# Designing an antibody Fv against a DUF721 domain-containing protein

Our target was a DUF721 domain-containing protein from Bacteria candidate phyla: MTTSLADLLKNRAPAEPPEIAVIKEFVRTHYDAPCRVTVQTRLIVIQVSSAALAGSLRMRLHELQQQIGSERRLAIRIS

Our starting Fv, numbered sequentially along each chain: VH: QVQLQQSGPGLVKPSGTLSLTCAVSGASILSGYGWSWVRQSPGRGLEWIGGIYLGGTTKYSPSLKSRVTMSVDQPKNQFSLHLTSVTAADTAVYYCARLTLQISYWGQGTLVTVSS VL: DIQLTQSPSSLSVSVGDRVTITCRASQAIGLFLAWYQQKPGKAPKLLLYAASYLQSGVPSRFSGSGSGTDFTLTISSLQPEDFATYYCQHSSLPTFFGGGTKVEIK

Predicted structure:
């Protein structure tokens, strides 16, 4: 993870990768819920705490995949 | 480096069909997504027409979907726009583009005039 | 359909001014908001994506903020090359653009 000069000068945490940020905000906007997002070599894994949320999110996963435009596939896990 | 090169006629008669082609170099259309057409007329700004996305799914602007189709010529690595039943309101500069969350590549633009 | 309303539609400003352009979405769009710059005769150029992420090669005087429905593009100190028309875009399917904001010399 690369920390910008501006972040260092302001003593702030590094900015989130854009894919993670947009996914977290998508889930918050549509479901008012948190999630944990991990970027792997071929996957972006979205971890949620509820099977109901996972089911609901799966119904929109194709939409989210296309909006992000990543070559990594989105996957949902229940933790 | 990805480059998009447009071709097609710049003059179309009313009620005819506007047809444009975008040749892509430096990337395969089939291995990506977000291959789009956008137009811009004087005073109206930018208007997305449609695009090709995951699984080869085409999506079109709701306002144009009854008159628009898009296609891919896989061997030539080209994608095309067809807009039917054109009127003077369809006069615009037409761009092909690749538009995703972080990617924004644009063709050179083609002025298409709808006139007798 | 999502409508994007940009304000103002035009600005007359001087070099060195701080410029603020707003974009309001008719529904919440999360962070799926991009900003484009366009000069006459040229294709639009992406400045920011995901509301606040600066595209490579774009000067740091450009910044973006917002989430949900209200978004702002700021130019901290306008330069001569910044006179252009600016568009917001909902980077979704279907995709929508704002009506544009023309930034011109006072």

Every structure and outcome here was computed; none was measured.

## Round 1

We began with H:Y53->Q, H:L54->F and H:L101->N (H: and L: mark the binder's heavy and light chains; unprefixed residues are the target's). In CDR-H2, H:Y53 and H:L54 rested against Q66, while H:L101 in CDR-H3 touched V22 and I68.

The variant's predicted affinity sank far below the start's, so the start remained the working design. No reliable pose emerged. Polar asparagine may have suited that hydrophobic patch poorly.

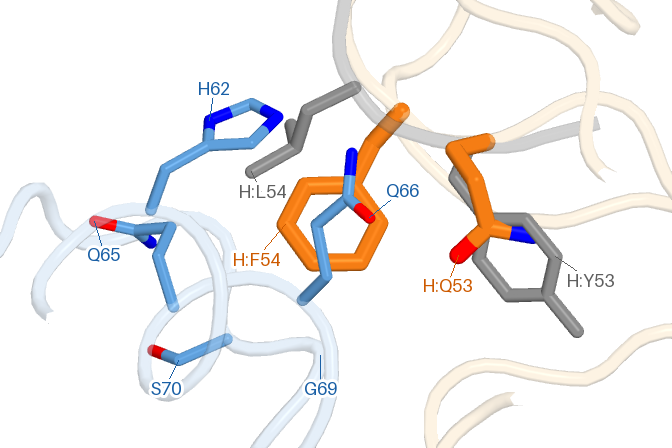
H:L54->F and H:Y53->Q on the earlier pose near Q65, Q66 and G69, with old side chains gray, new ones orange and target residues blue. Only one of the repeated predictions is pictured each time, with dashes for its possible hydrogen bonds; the discussion ignores those that don't recur across predictions.

## Round 2

Next came H:Y33->H, H:L54->A, L:F32->S and L:Y49->R. H:Y33 touched G69 and hydrogen-bonded to S70's backbone, H:L54 met Q66, L:F32 nestled against V22, F26, L64 and Q67, and framework residue L:Y49 covered P18.

Following these changes, modelled binding was sharply reduced, and the pose was uncertain. Removing two light-chain rings plausibly cost nonpolar contact.

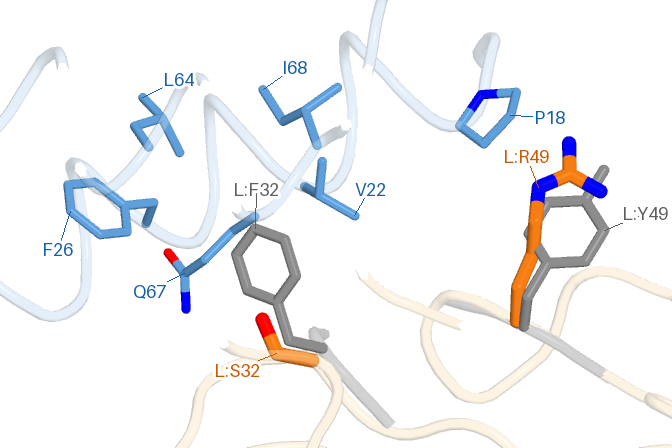
L:F32->S and L:Y49->R on the earlier pose, near P18, V22, F26 and L64.

## Round 3

Here we had H:Y33->P, H:L54->I and L:S92->Y. The old residues contacted G69 and S70, Q66, and Q67, respectively.

The affinity prediction pointed steeply down, with no convincing placement. Proline could not supply tyrosine's hydroxyl, and the new ring in CDR-L3 may have been crowded.

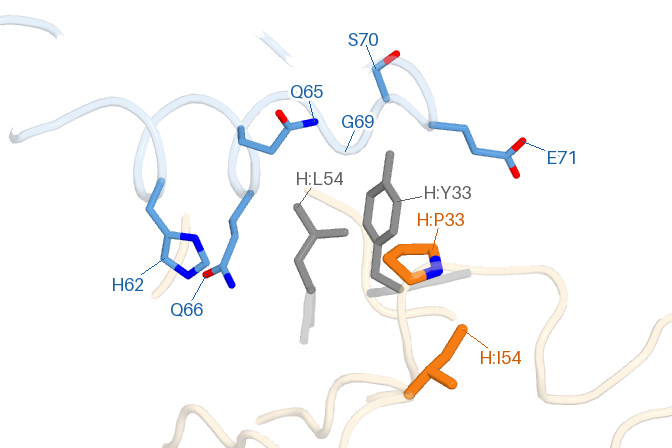
H:Y33->P and H:L54->I on the earlier pose, near Q66, G69 and S70.

## Round 4

This round paired H:L54->Q, beside Q66, with L:L31->N in CDR-L1, where leucine lay against A21, V22 and E25.

Now, when it came to this pair, predicted binding got much worse. The pose was unresolved, but both swaps replaced leucine with a polar amide, perhaps weakening the packing.

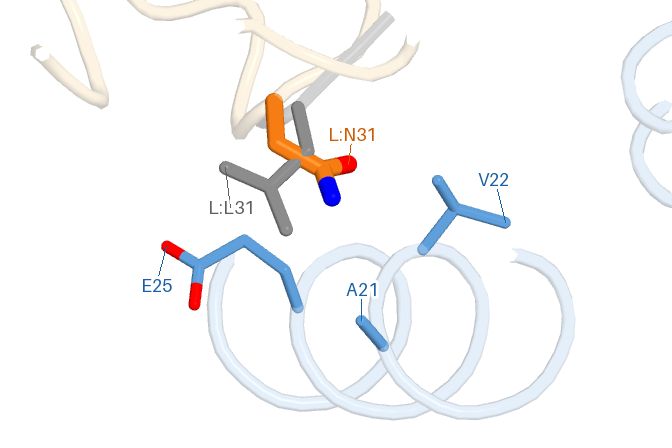
L:L31->N on the earlier pose, beside A21, V22 and E25.

## Round 5

Then came H:S31->G, H:L101->T and L:L93->Q. H:S31 had no stable contact, H:L101 touched V22 and I68, and L:L93 grazed Q66 and Q67.

Computed affinity turned out far lower, without a dependable pose. As in round 1, a more polar replacement for H:L101 was a suspect, though never tested alone.

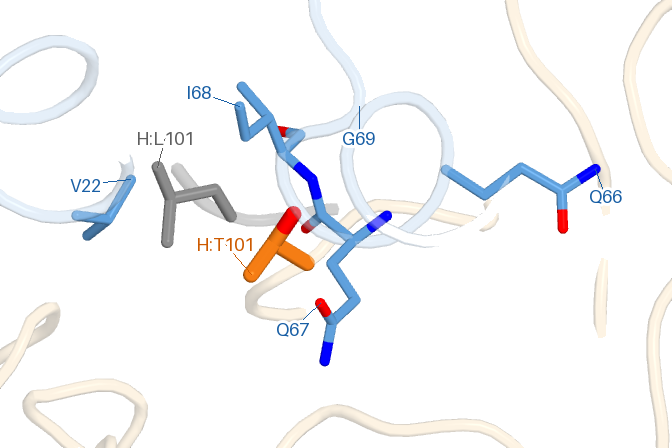
H:L101->T on the earlier pose, near V22 and I68.

## Round 6

We tried H:T100->D, L:A50->P and L:Y53->F. H:T100 sat against G69, and L:A50 brushed P18 and V22. L:Y53, in CDR-L2, lay along E16, P17, P18 and A21, hydrogen-bonding to E16's backbone.

The outcome was a large predicted loss of binding, and no pose could be trusted. Burying a charge, constraining the loop or removing the hydroxyl could each have contributed.

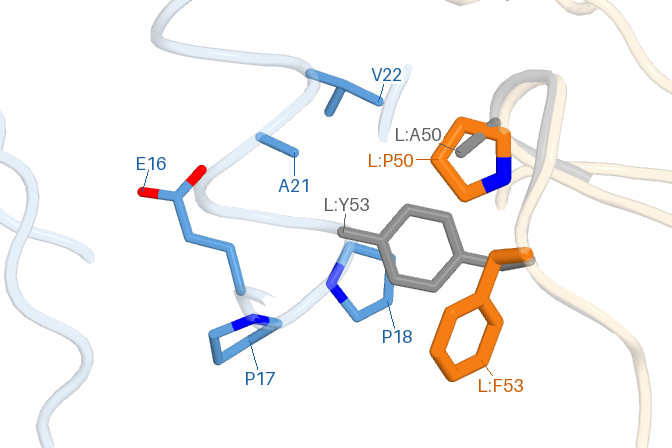
L:Y53->F and L:A50->P on the earlier pose, near E16, P18 and V22.

## Round 7

Next were H:S31->T, H:T57->R and H:K59->Y. Of the old residues, only H:T57 reached the target, just skimming Q66.

This variant's predicted affinity rose above the start's, and it became the working design. H:R57 hydrogen-bonded to the target's H62, H:Y59 leaned on Q66, and H:T31 brushed E71. Extending CDR-H2's contacts probably outweighed the packing lost between H:T100 and G69 and between L:S92 and Q67.

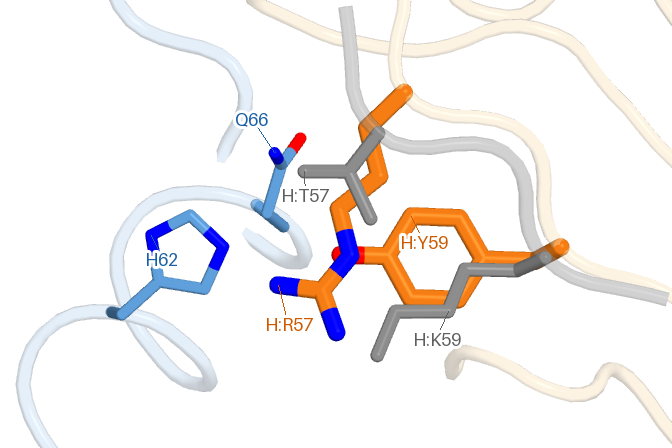
H:T57->R and H:K59->Y with the target's H62 and Q66.

## Round 8

On that background came H:L54->F, H:R57->K and L:L31->Y. H:L54 touched Q65 and Q66, its backbone hydrogen-bonding to Q66. H:R57 bonded to the target's H62, and L:L31 met A21, V22 and E25.

Following these changes, predicted binding was greatly reduced. The binder sat differently: H:F54 met the target's H30, Y31, A52 and S56, H:K57 formed a salt bridge with D32, and L:Y31 touched P18 and A21. Perhaps the bulkier rings did not fit the original arrangement.

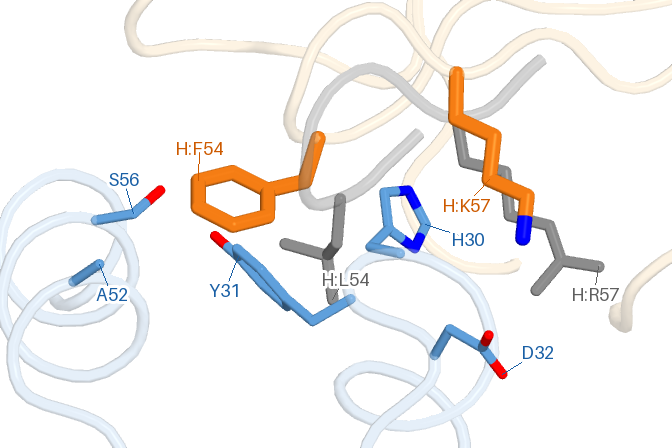
H:L54->F and H:R57->K near the target's H30, Y31 and D32, with the old binder laid onto the new pose.

## Round 9

We then tried H:Y33->N, H:Y53->S, H:L54->Y and H:Y59->G. H:Y33 packed against G69 and bonded to its backbone; the other three touched Q66, H:Y53 only lightly.

The affinity forecast went far down, and the placement was unreliable. Removing three tyrosines probably stripped much of the surface facing Q66 and G69.

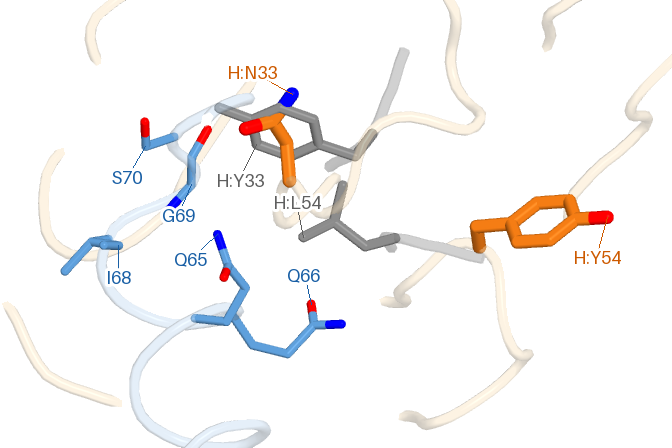
H:Y33->N and H:L54->Y near Q65, Q66 and G69.

## Round 10

Here the changes were L:Y49->E and L:S92->A. The tyrosine covered P18, while the serine only grazed Q67.

For this pair, modelled binding got much worse, with no settled pose. Aromatic rings pack well against proline, so a charged replacement, here or in round 2, may have been a poor match.

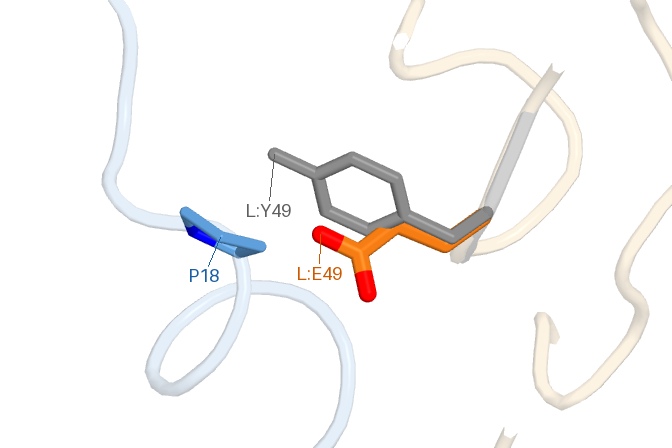
L:Y49->E on the earlier pose, beside P18.

## Round 11

Next came H:T31->N and L:Y53->K. The threonine brushed E71; the tyrosine bonded to E16's backbone and lay over P17, P18 and A21.

Predicted affinity turned out far lower, and the pose was doubtful. Flexible lysine probably could not replace a flat ring across those prolines.

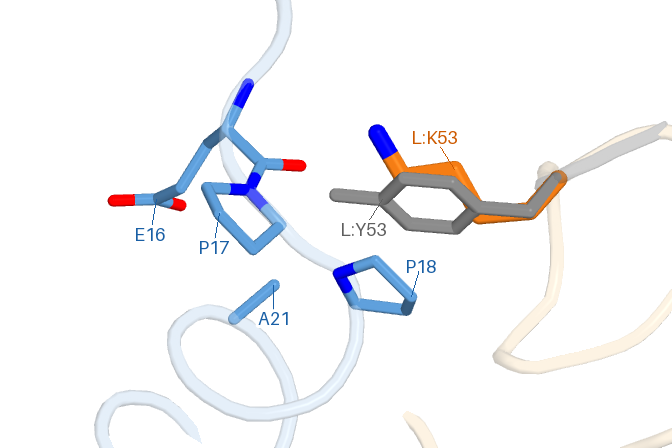
L:Y53->K on the earlier pose, beside E16, P17, P18 and A21.

## Round 12

This round combined H:Y33->L, L:L31->W and L:Y53->R. The old residues contacted G69, the A21, V22 and E25 patch, and E16 through P18 plus A21, respectively.

The outcome was a heavy loss of computed binding, with no credible pose. Two hydrogen-bonding tyrosines had gone, and tryptophan may have been too bulky.

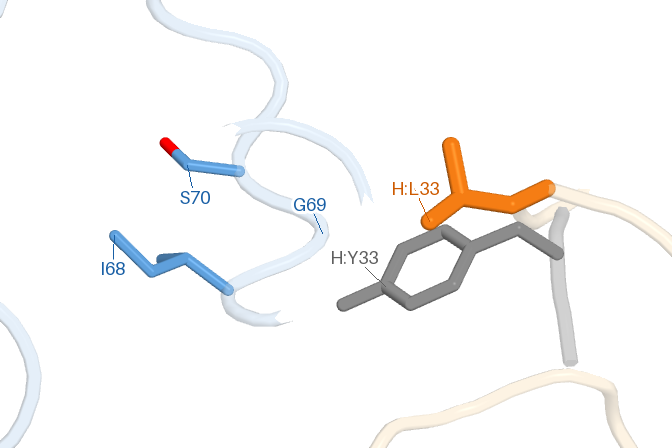
H:Y33->L on the earlier pose, near I68, G69 and S70.

## Round 13

In CDR-H3, we tried H:T100->V and H:I103->T. Neither old residue held a lasting target contact in the working design.

The variant's predicted affinity climbed above the working design's, so both changes were kept. H:V100 settled against G69, while H:T103 stayed off the target. H:Y33 gained packing against Q66 and hydrogen bonds to Q65, including its backbone. Swapping a hydroxyl for a methyl may have suited the glycine's surface, though H:T103 could have helped indirectly.

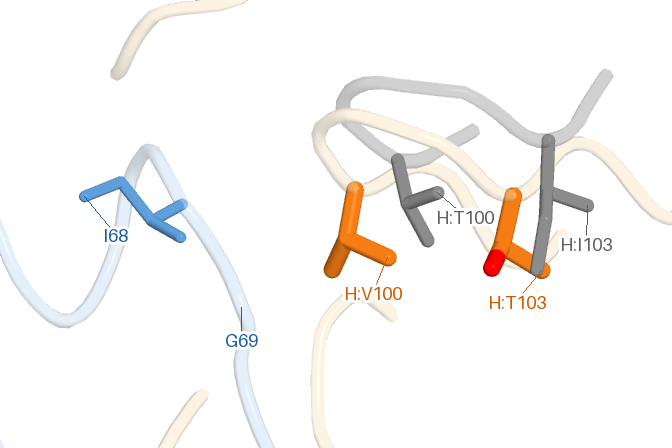
H:T100->V and H:I103->T near I68 and G69.

## Round 14

Then came L:G30->H and L:Y53->F. The glycine skimmed E25 and T29; the tyrosine still lay along E16 to P18 and A21, bonding to E16's backbone.

Following these changes, modelled binding was strongly reduced. The pose shifted, putting L:H30 against the target's H30 and L:F53 against A21, V22 and E25. Despite some new packing, the hydrogen bonds from H:L101 to I68 and H:Q102 to E19 disappeared. The missing hydroxyl may have been an anchor, or histidine may have pushed the binder aside.

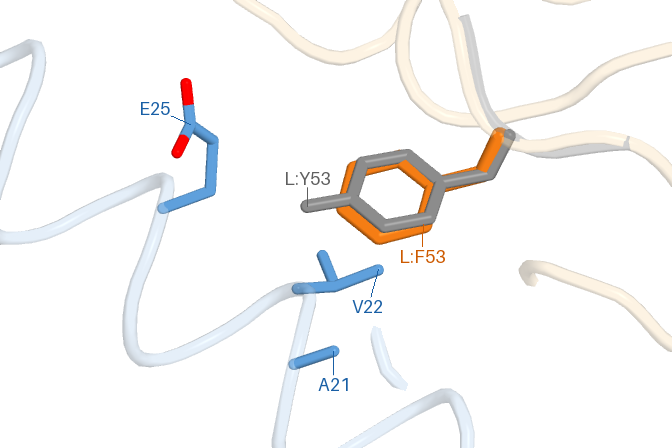
L:Y53->F near A21, V22 and E25, with the old binder laid onto the new pose.

## Round 15

We tried H:L30->I, H:G56->L, H:Q102->K and H:S104->G. Only H:Q102 had steady contacts, touching P18 and hydrogen-bonding to E19.

The affinity prediction pointed up, and this became the working design. H:K102 stayed against P18 and formed a salt bridge with E19. H:L101 also reached E19, while H:R57 lost its bond to the target's H62. Charge pairing was a plausible explanation; the other three residues made no steady contact, leaving their contribution unclear.

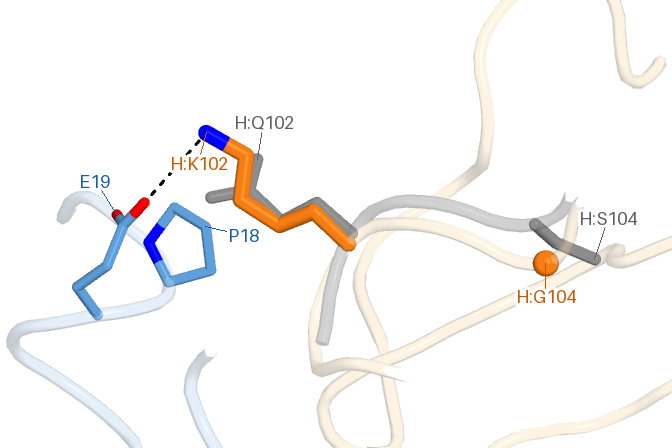
H:Q102->K and H:S104->G near P18 and E19.

## What this target wanted

The best design carried the changes from rounds 7, 13 and 15, with a confidently modelled interface and far better predicted binding than the start: VH: QVQLQQSGPGLVKPSGTLSLTCAVSGASIITGYGWSWVRQSPGRGLEWIGGIYLGLRTYYSPSLKSRVTMSVDQPKNQFSLHLTSVTAADTAVYYCARLVLKTGYWGQGTLVTVSS VL: DIQLTQSPSSLSVSVGDRVTITCRASQAIGLFLAWYQQKPGKAPKLLLYAASYLQSGVPSRFSGSGSGTDFTLTISSLQPEDFATYYCQHSSLPTFFGGGTKVEIK

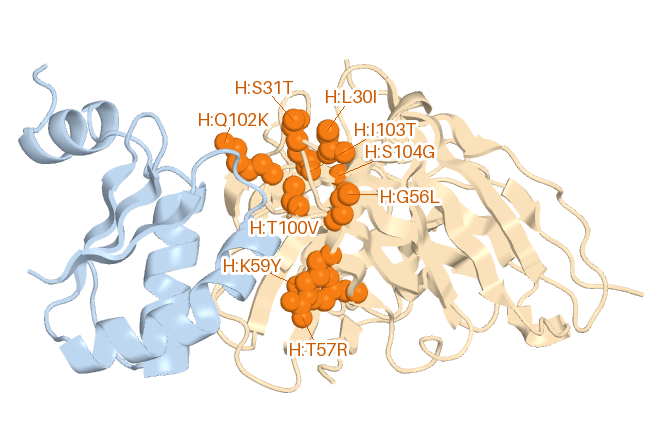
The final complex, with the target pale blue, the binder pale orange and side chains differing from the start as orange spheres.

Because changes always came in groups, preferences at single positions remained inferences. The predictions favored a hydrophobic center: H:L101 against V22 and I68, L:F32 against V22, F26 and L64, and L:L31 against A21 and V22. They favored aromatic rings at L:Y49 and L:Y53 over P18, the latter with its hydroxyl for E16, and a positive charge at H:K102 opposite E19.

Along Q65 to S70, they favored hydrogen-bonding tyrosines at H:Y33 and H:Y59, H:Y53 and H:L54 beside Q66, and small, nonpolar H:V100 against G69.

They argued against polar replacements in the hydrophobic center, bulky rings at L:L31, and replacing H:Y33, H:L54 or L:Y53. The predicted gains all came from changing heavy-chain positions with few or no contacts while leaving those anchors intact.